User: The target is a thioredoxin-dependent peroxiredoxin from a Bacteroidota bacterium.

Target sequence: MSTKLKPGDIAPDFELFDQNLNKFRLGDLINDKPVVIFFYPKDETKICTKEACCFRDKYDEFIKHGVEVIGISCDSVESHQIFSDKHKLPYRILSDREGSVKDAYGVSKVLGIIKGRETFVVNKEGKIIKIYRDAFSGEEHVEQALEALN

Starting minibinder: NYSSEEIRRSFLEVLERRIEKYRKSKMFRRFLEYILRKVEQMSPKEVHKFMKYLYQVLEDEEDDEDELDEDKREFLRDLRREVERLLRKSQ

Backbone model:
Amino acid sequence: MSTKLKPGDIAPDFELFDQNLNKFRLGDLINDKPVVIFFYPKDETKICTKEACCFRDKYDEFIKHGVEVIGISCDSVESHQIFSDKHKLPYRILSDREGSVKDAYGVSKVLGIIKGRETFVVNKEGKIIKIYRDAFSGEEHVEQALEALN
Amino acid sequence: NYSSEEIRRSFLEVLERRIEKYRKSKMFRRFLEYILRKVEQMSPKEVHKFMKYLYQVLEDEEDDEDELDEDKREFLRDLRREVERLLRKSQ
């Protein structure tokens, strides 16, 4: 039985490849820096592009807080490389091709119809301090993540 | 051309008619009711913005090549067309 994560829960650990074939492991950031993790449905869709570009445009604000920003989708490393290069994304996007990390975080379809879009803010101790779930917004995910860091 | 208030009113009517149309499908009816409840809590400007996002989400899901449920694809298409029609009436 899968239980939805909530603030206060320990963020599930994982290891995935980024768009440059470098490994990312969440556990390596414990006791180092907070992480914003945004799960999005698919590279190059309009909403996902808006969301990714808004994280890019606000990236300096995350850096000022000492925060790592990462995106996760089930697209391939190659797709992420193209997407990242095209839109000049300064942060890592990770390939969850089998959806195991998405499942561990409980990111599911909205009533079985629409792919989920969720953002998690994890403090440097590895604890989730904010979850924002909204399939119908892109830019609001960025604002909600920033709000949690103040 | 429709104002944001006329768009909101018209969209609520679209949702209500679609809830009746799909009343025998628990999944589609529940999704429409979920959208209706969200819209009822929104101002006219918020609804207009939400509809633009909803249109794009519906289009992306309709075009998903991995989706095998043709009834779901037809439902998504039906709703997307109504959202598109109303958006074209706005300035």

Model: All the structures and binding effects discussed here are computed, so however plausible, they are predictions and not measurements.

User: What does I35W do? Ile35, in the binder's second helix, rests against the target's Phe136.

Model: The variant is predicted to bind much more weakly. Trp35 still meets Phe136, but the binder's Phe31 loses that residue, and Tyr34 and Tyr53 lose contacts with the target's Val110 and Glu139, respectively. A new hydrogen bond from binder Asp60 to the target's backbone does not compensate. Tryptophan is probably too bulky here and displaces its neighbours.

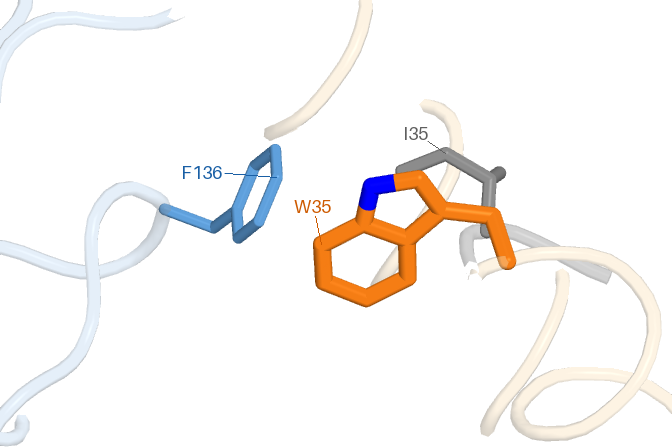
I35W beside the target's Phe136, with the old side chain gray, the new one orange and target residues blue. Throughout, dashed lines are the polar contacts of just the one model drawn; the description keeps to bonds found in a majority of the models.

User: What about Y34W/Y53W/K72V? Tyr34 lies against the target's Val110 and Leu111. Tyr53 touches Ile47, Phe136 and Ser137 and hydrogen-bonds to Glu139. Lys72 contacts Ile113 and bonds to the backbone of Gly112 and Ile113.

Model: Computed binding goes down sharply. Both tryptophans reach Phe136, Trp53 also bonding to its backbone, while binder Phe31 and Ile35 lose hold of it. Val72 makes no lasting contact. Crowding and the lost lysine bonds could both contribute.

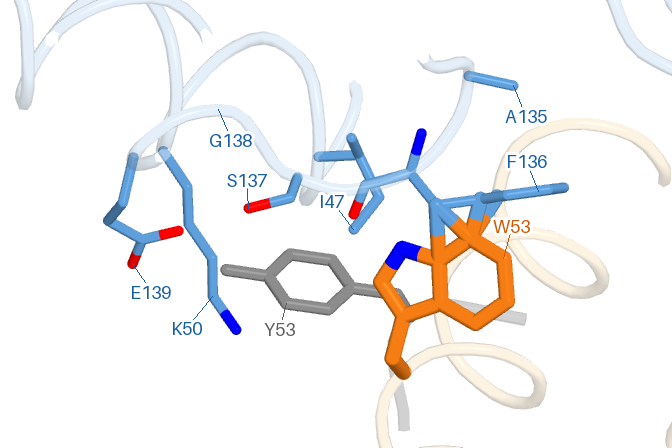
Y53W with the target's Ile47, Phe136, Ser137 and Glu139.

User: And R30Q? Arg30, in the second helix, only grazes the target's Leu111.

Model: It is predicted to be neutral. Gln30 grazes Leu111 too, suggesting that this position is peripheral and its charge matters little.

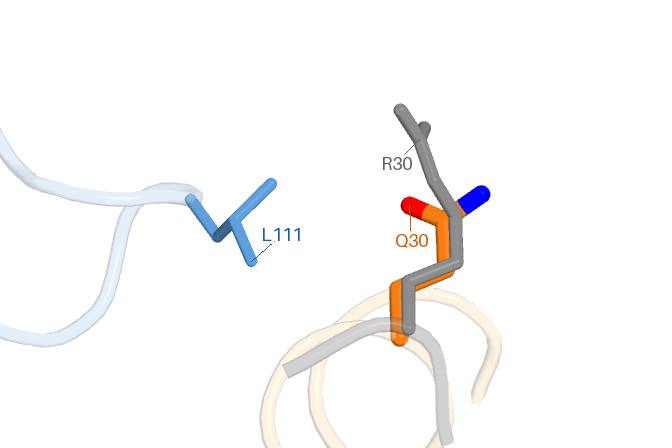
R30Q near the target's Leu111.

User: Next is F50T/Y53W/D64I. Phe50 and Tyr53, in the third helix, both touch the target's Phe136, and Asp64, in the following loop, forms a salt bridge with its Lys115.

Model: Predicted affinity is far lower. The binder has no reliable placement on the target, so new contacts cannot be described. Removing a ring, enlarging another and deleting a charge pair could each be responsible.

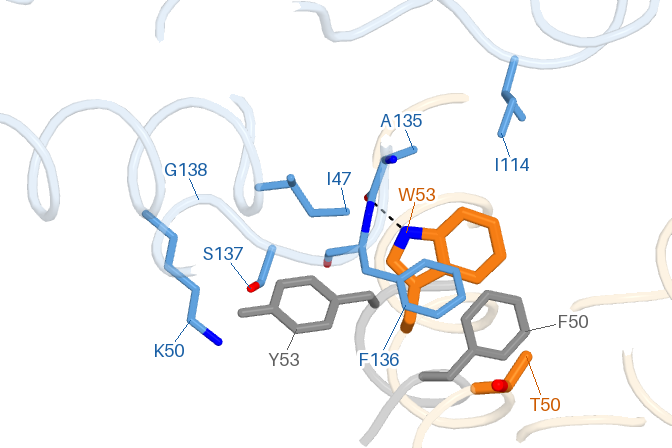
Y53W and F50T with target residues including Ile47, Ile114 and Phe136.

User: How does Q56I fare? Gln56, in the third helix, leans on the target's Ile47.

Model: Computed binding is essentially unchanged. Ile56 touches both Lys46 and Ile47 of the target, and binder Glu67 pairs with target Lys109. The position seems to accept a hydrophobic side chain without rewarding it.

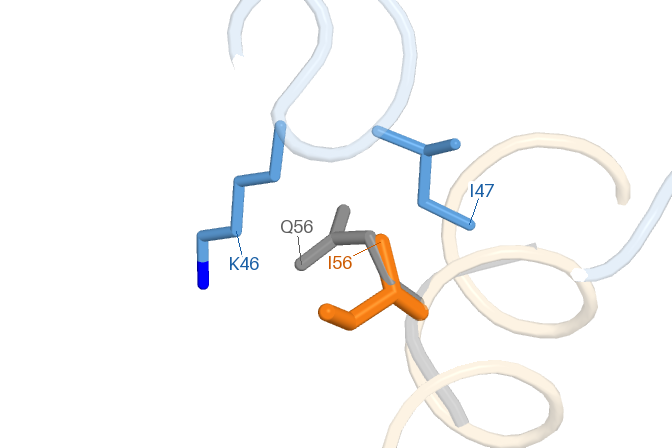
Q56I beside the target's Lys46 and Ile47.

User: What of F31M/Y53F/L54A? Phe31 sits among the target's Leu111, Ile113, Ile114 and Phe136. Tyr53 bonds to Glu139, and Leu54 touches Phe136.

Model: This variant is predicted to bind more weakly. Met31 keeps the aliphatic partners and adds Val110, but misses Phe136. Phe53 retains only Ile47, while Ala54 still reaches Phe136. Thinner packing around that target ring may be the cause, though no mutation can be singled out.

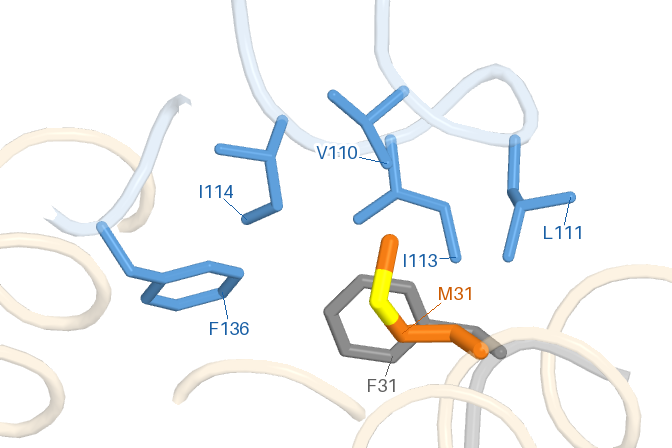
F31M among the target's Val110, Leu111, Ile113, Ile114 and Phe136.

User: And K72E alone? Lys72, in the fourth helix, bonds to the target's backbone at Gly112 and Ile113, but also lies near the like-charged Lys109.

Model: The mutation is predicted to be deleterious. Glu72 merely brushes Gly112, with the hydrogen bonds and the packing on Ile113 gone. Lysine can donate hydrogen bonds to backbone carbonyls and glutamate cannot, which probably outweighs any relief of charge repulsion.

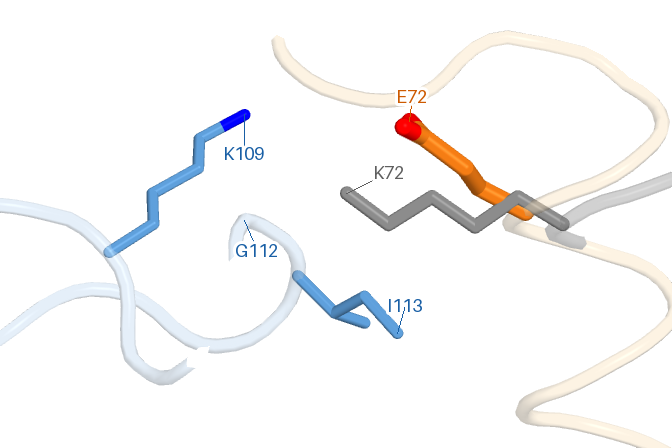
K72E near the target's Lys109, Gly112 and Ile113.

User: What happens with M27L/D64I/E67R? Met27 rests on the target's Ile113, Asp64 pairs with Lys115, and Glu67, in the same loop as Asp64, scarcely reaches Lys109.

Model: Predicted affinity falls steeply. Leu27 touches Gly112 and Ile113, and Ile64 lies against Lys42, Thr45 and Lys115, but the salt bridge is gone and Arg67 finds no stable partner. Losing two acids beside a lysine-rich surface is a plausible explanation.

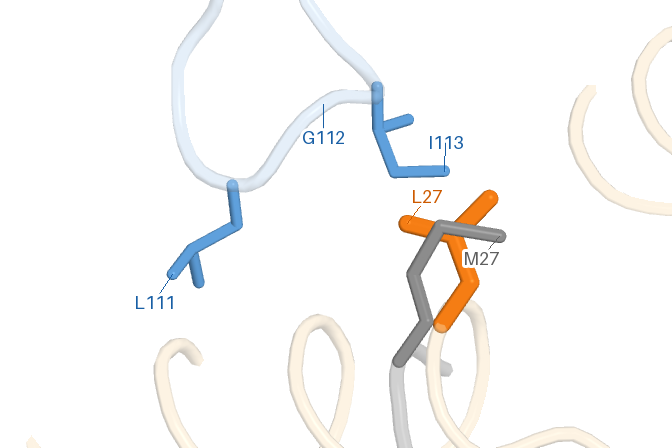
M27L with the target's Leu111, Gly112 and Ile113.

User: What about M27K/Q56H/E61N? Met27 touches the target's Ile113 and Gln56 its Ile47. Glu61, in the third helix, lies against Ile114 and Lys115 and bonds to the latter's backbone.

Model: The variant is predicted to bind more tightly and becomes the running best. Lys27 stays on Ile113, His56 spans Lys46 and Ile47, and Asn61 keeps Ile114 and the backbone bond. Binder Glu67 pairs with Lys109, but it does so in some weaker variants too. A neutral amide may suit the backbone better than an acid, yet the contacts do not show which mutation helps.

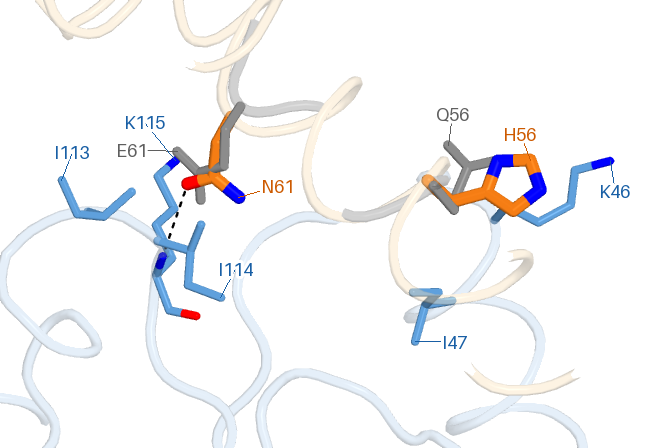
E61N and Q56H with the target's Lys46, Ile47, Ile114 and Lys115.

User: With those three mutations kept, what does H48M do? His48, in the third helix, has no persistent target contact.

Model: Predicted affinity stays about level. Met48 makes no lasting contact either, which likely explains the indifference, and the running best keeps histidine.

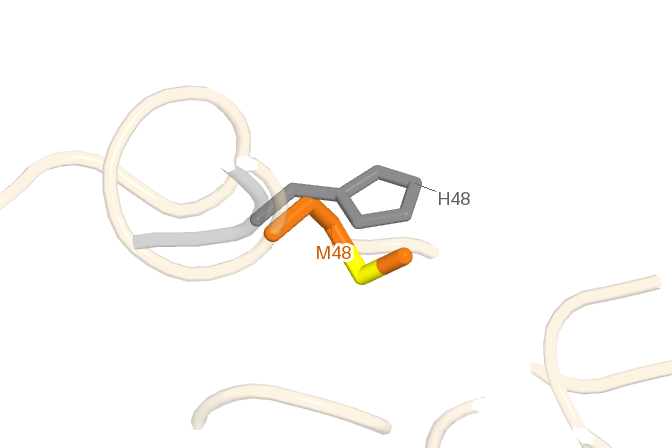
H48M, with no target residue near enough to be drawn.

User: And Y53Q? Tyr53 still touches the target's Ile47, Phe136 and Ser137 and bonds to Glu139.

Model: Computed binding goes up, so Gln53 joins the running best. It keeps Ile47 and Phe136 while giving up Ser137 and Glu139. Binder Lys38 now reaches Phe136, and Phe31 no longer does. The bond to Glu139 appears dispensable, and a slimmer, flexible side chain may let the helices settle better around Phe136.

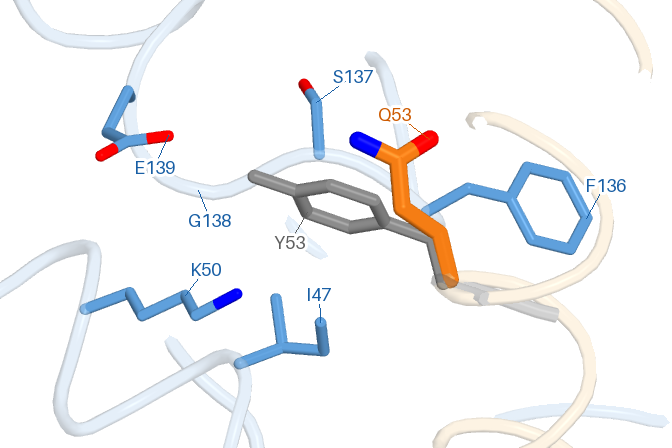
Y53Q with the target's Ile47, Phe136, Ser137 and Glu139.

User: On that background, how does H56L/D60N/D64K do? His56 touches the target's Lys46 and Ile47, Asp60 touches Thr45, and Asp64 pairs with Lys115.

Model: It is predicted to bind far more weakly. Leu56 and Asn60 keep the same partners, but Lys64 puts a positive charge against Lys115, and binder Lys72 loses its bond to Gly112. The charge reversal is the likeliest cause, although it is not tested alone.

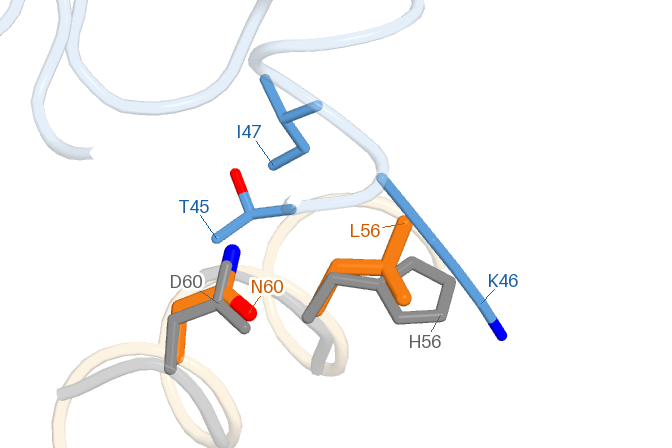
H56L and D60N beside the target's Thr45, Lys46 and Ile47.

User: Next is N1S/F28I/I35L. Asn1, at the binder's terminus, has no regular partner. In the second helix, Phe28 rests on the target's Ile113 and Ile35 on Phe136.

Model: Together they are predicted to be neutral, and the running best stands. Ser1 stays free, Ile28 only skims Ile113, Leu35 holds Phe136, and binder Phe31 loses Leu111. Leucine probably fits where tryptophan does not because it matches isoleucine in size.

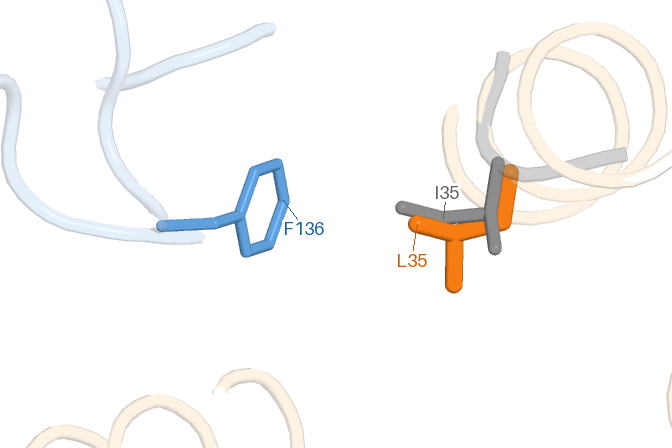
I35L against the target's Phe136.

User: What about I35V/D64W/K72D? Ile35 touches the target's Phe136, Asp64 pairs with Lys115, and Lys72 contacts Ile113 and bonds to Gly112's backbone.

Model: Computed binding drops a long way. Val35 and Asp72 both fall out of contact. Trp64 lies against Pro41, Lys42 and Lys115, and binder Glu67 takes up a salt bridge with Lys115. These gains apparently cannot offset the losses. K72E makes position 72 a suspect, but all three mutations may contribute.

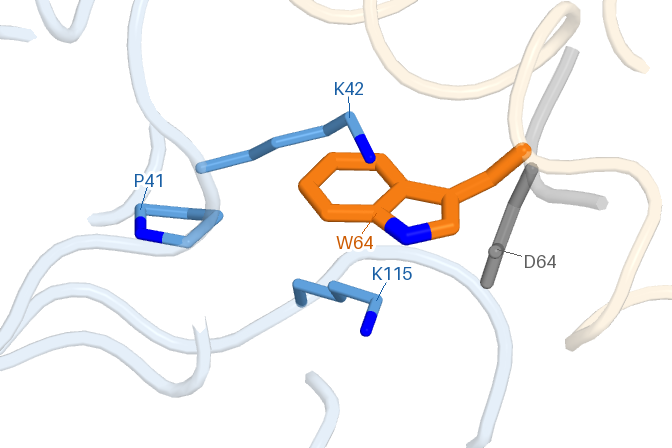
D64W with the target's Pro41, Lys42 and Lys115.

User: And F11L? Phe11, in the first helix, makes no sustained contact with the target.

Model: The variant is predicted to bind about as tightly as the running best, which is retained. Leu11 is also off the interface, and presumably preserves the helix's hydrophobic packing well enough.

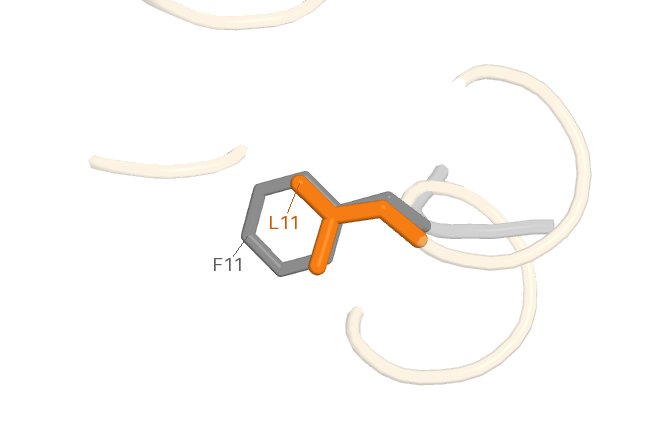
F11L, with no target residue close enough to show.

User: What does Q41K do? Gln41, in the second helix, has no steady partner on the target.

Model: Predicted affinity hardly moves, and the mutation is not kept. Lys41 finds no partner either, so its charge is probably too remote to matter.

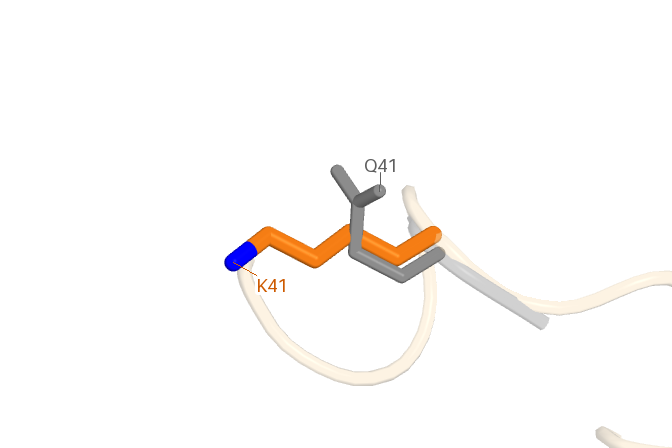
Q41K, with no target residue in drawing range.

User: Which design is best overall, and what does this target want from a binder?

Model: The best carries M27K/Y53Q/Q56H/E61N. Its predicted affinity is much higher than the starting design's, and its interface is modelled with confidence.

Final sequence: NYSSEEIRRSFLEVLERRIEKYRKSKKFRRFLEYILRKVEQMSPKEVHKFMKQLYHVLEDNEDDEDELDEDKREFLRDLRREVERLLRKSQ

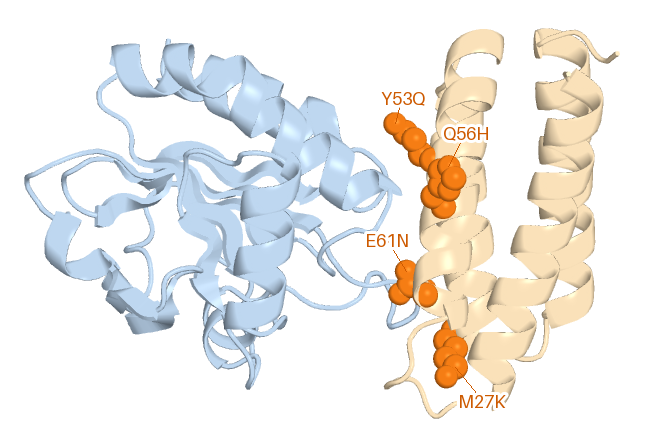
The final complex, with the target pale blue, the binder pale orange and the side chains that differ from the start as orange spheres.

The predictions favor close but uncrowded packing around the target's Phe136, supplied by binder Tyr34, Ile35, Lys38, Phe50, Gln53, Leu54 and Val57. Position 35 suits isoleucine or leucine, and position 53 does better with glutamine than tyrosine. The target's hydrophobic loop from Val110 to Ile114 is covered mainly by the rings of Phe28, Phe31, Tyr34 and Phe75, along with Lys27, though position 28 seems to tolerate isoleucine. Position 56, beside the target's Lys46 and Ile47, accepts polar or hydrophobic side chains.

Around this core, the predictions favor Lys72 and Asn61 bonding to the target's backbone at Gly112 and Lys115, and acids at 64 and 67 facing its Lys115 and Lys109. Every variant that replaces Asp64 is predicted to bind much more weakly, though always with other mutations present. They disfavor tryptophan crowding Phe136 and the loss of Lys72, and show nothing gained from the changes tried away from the interface.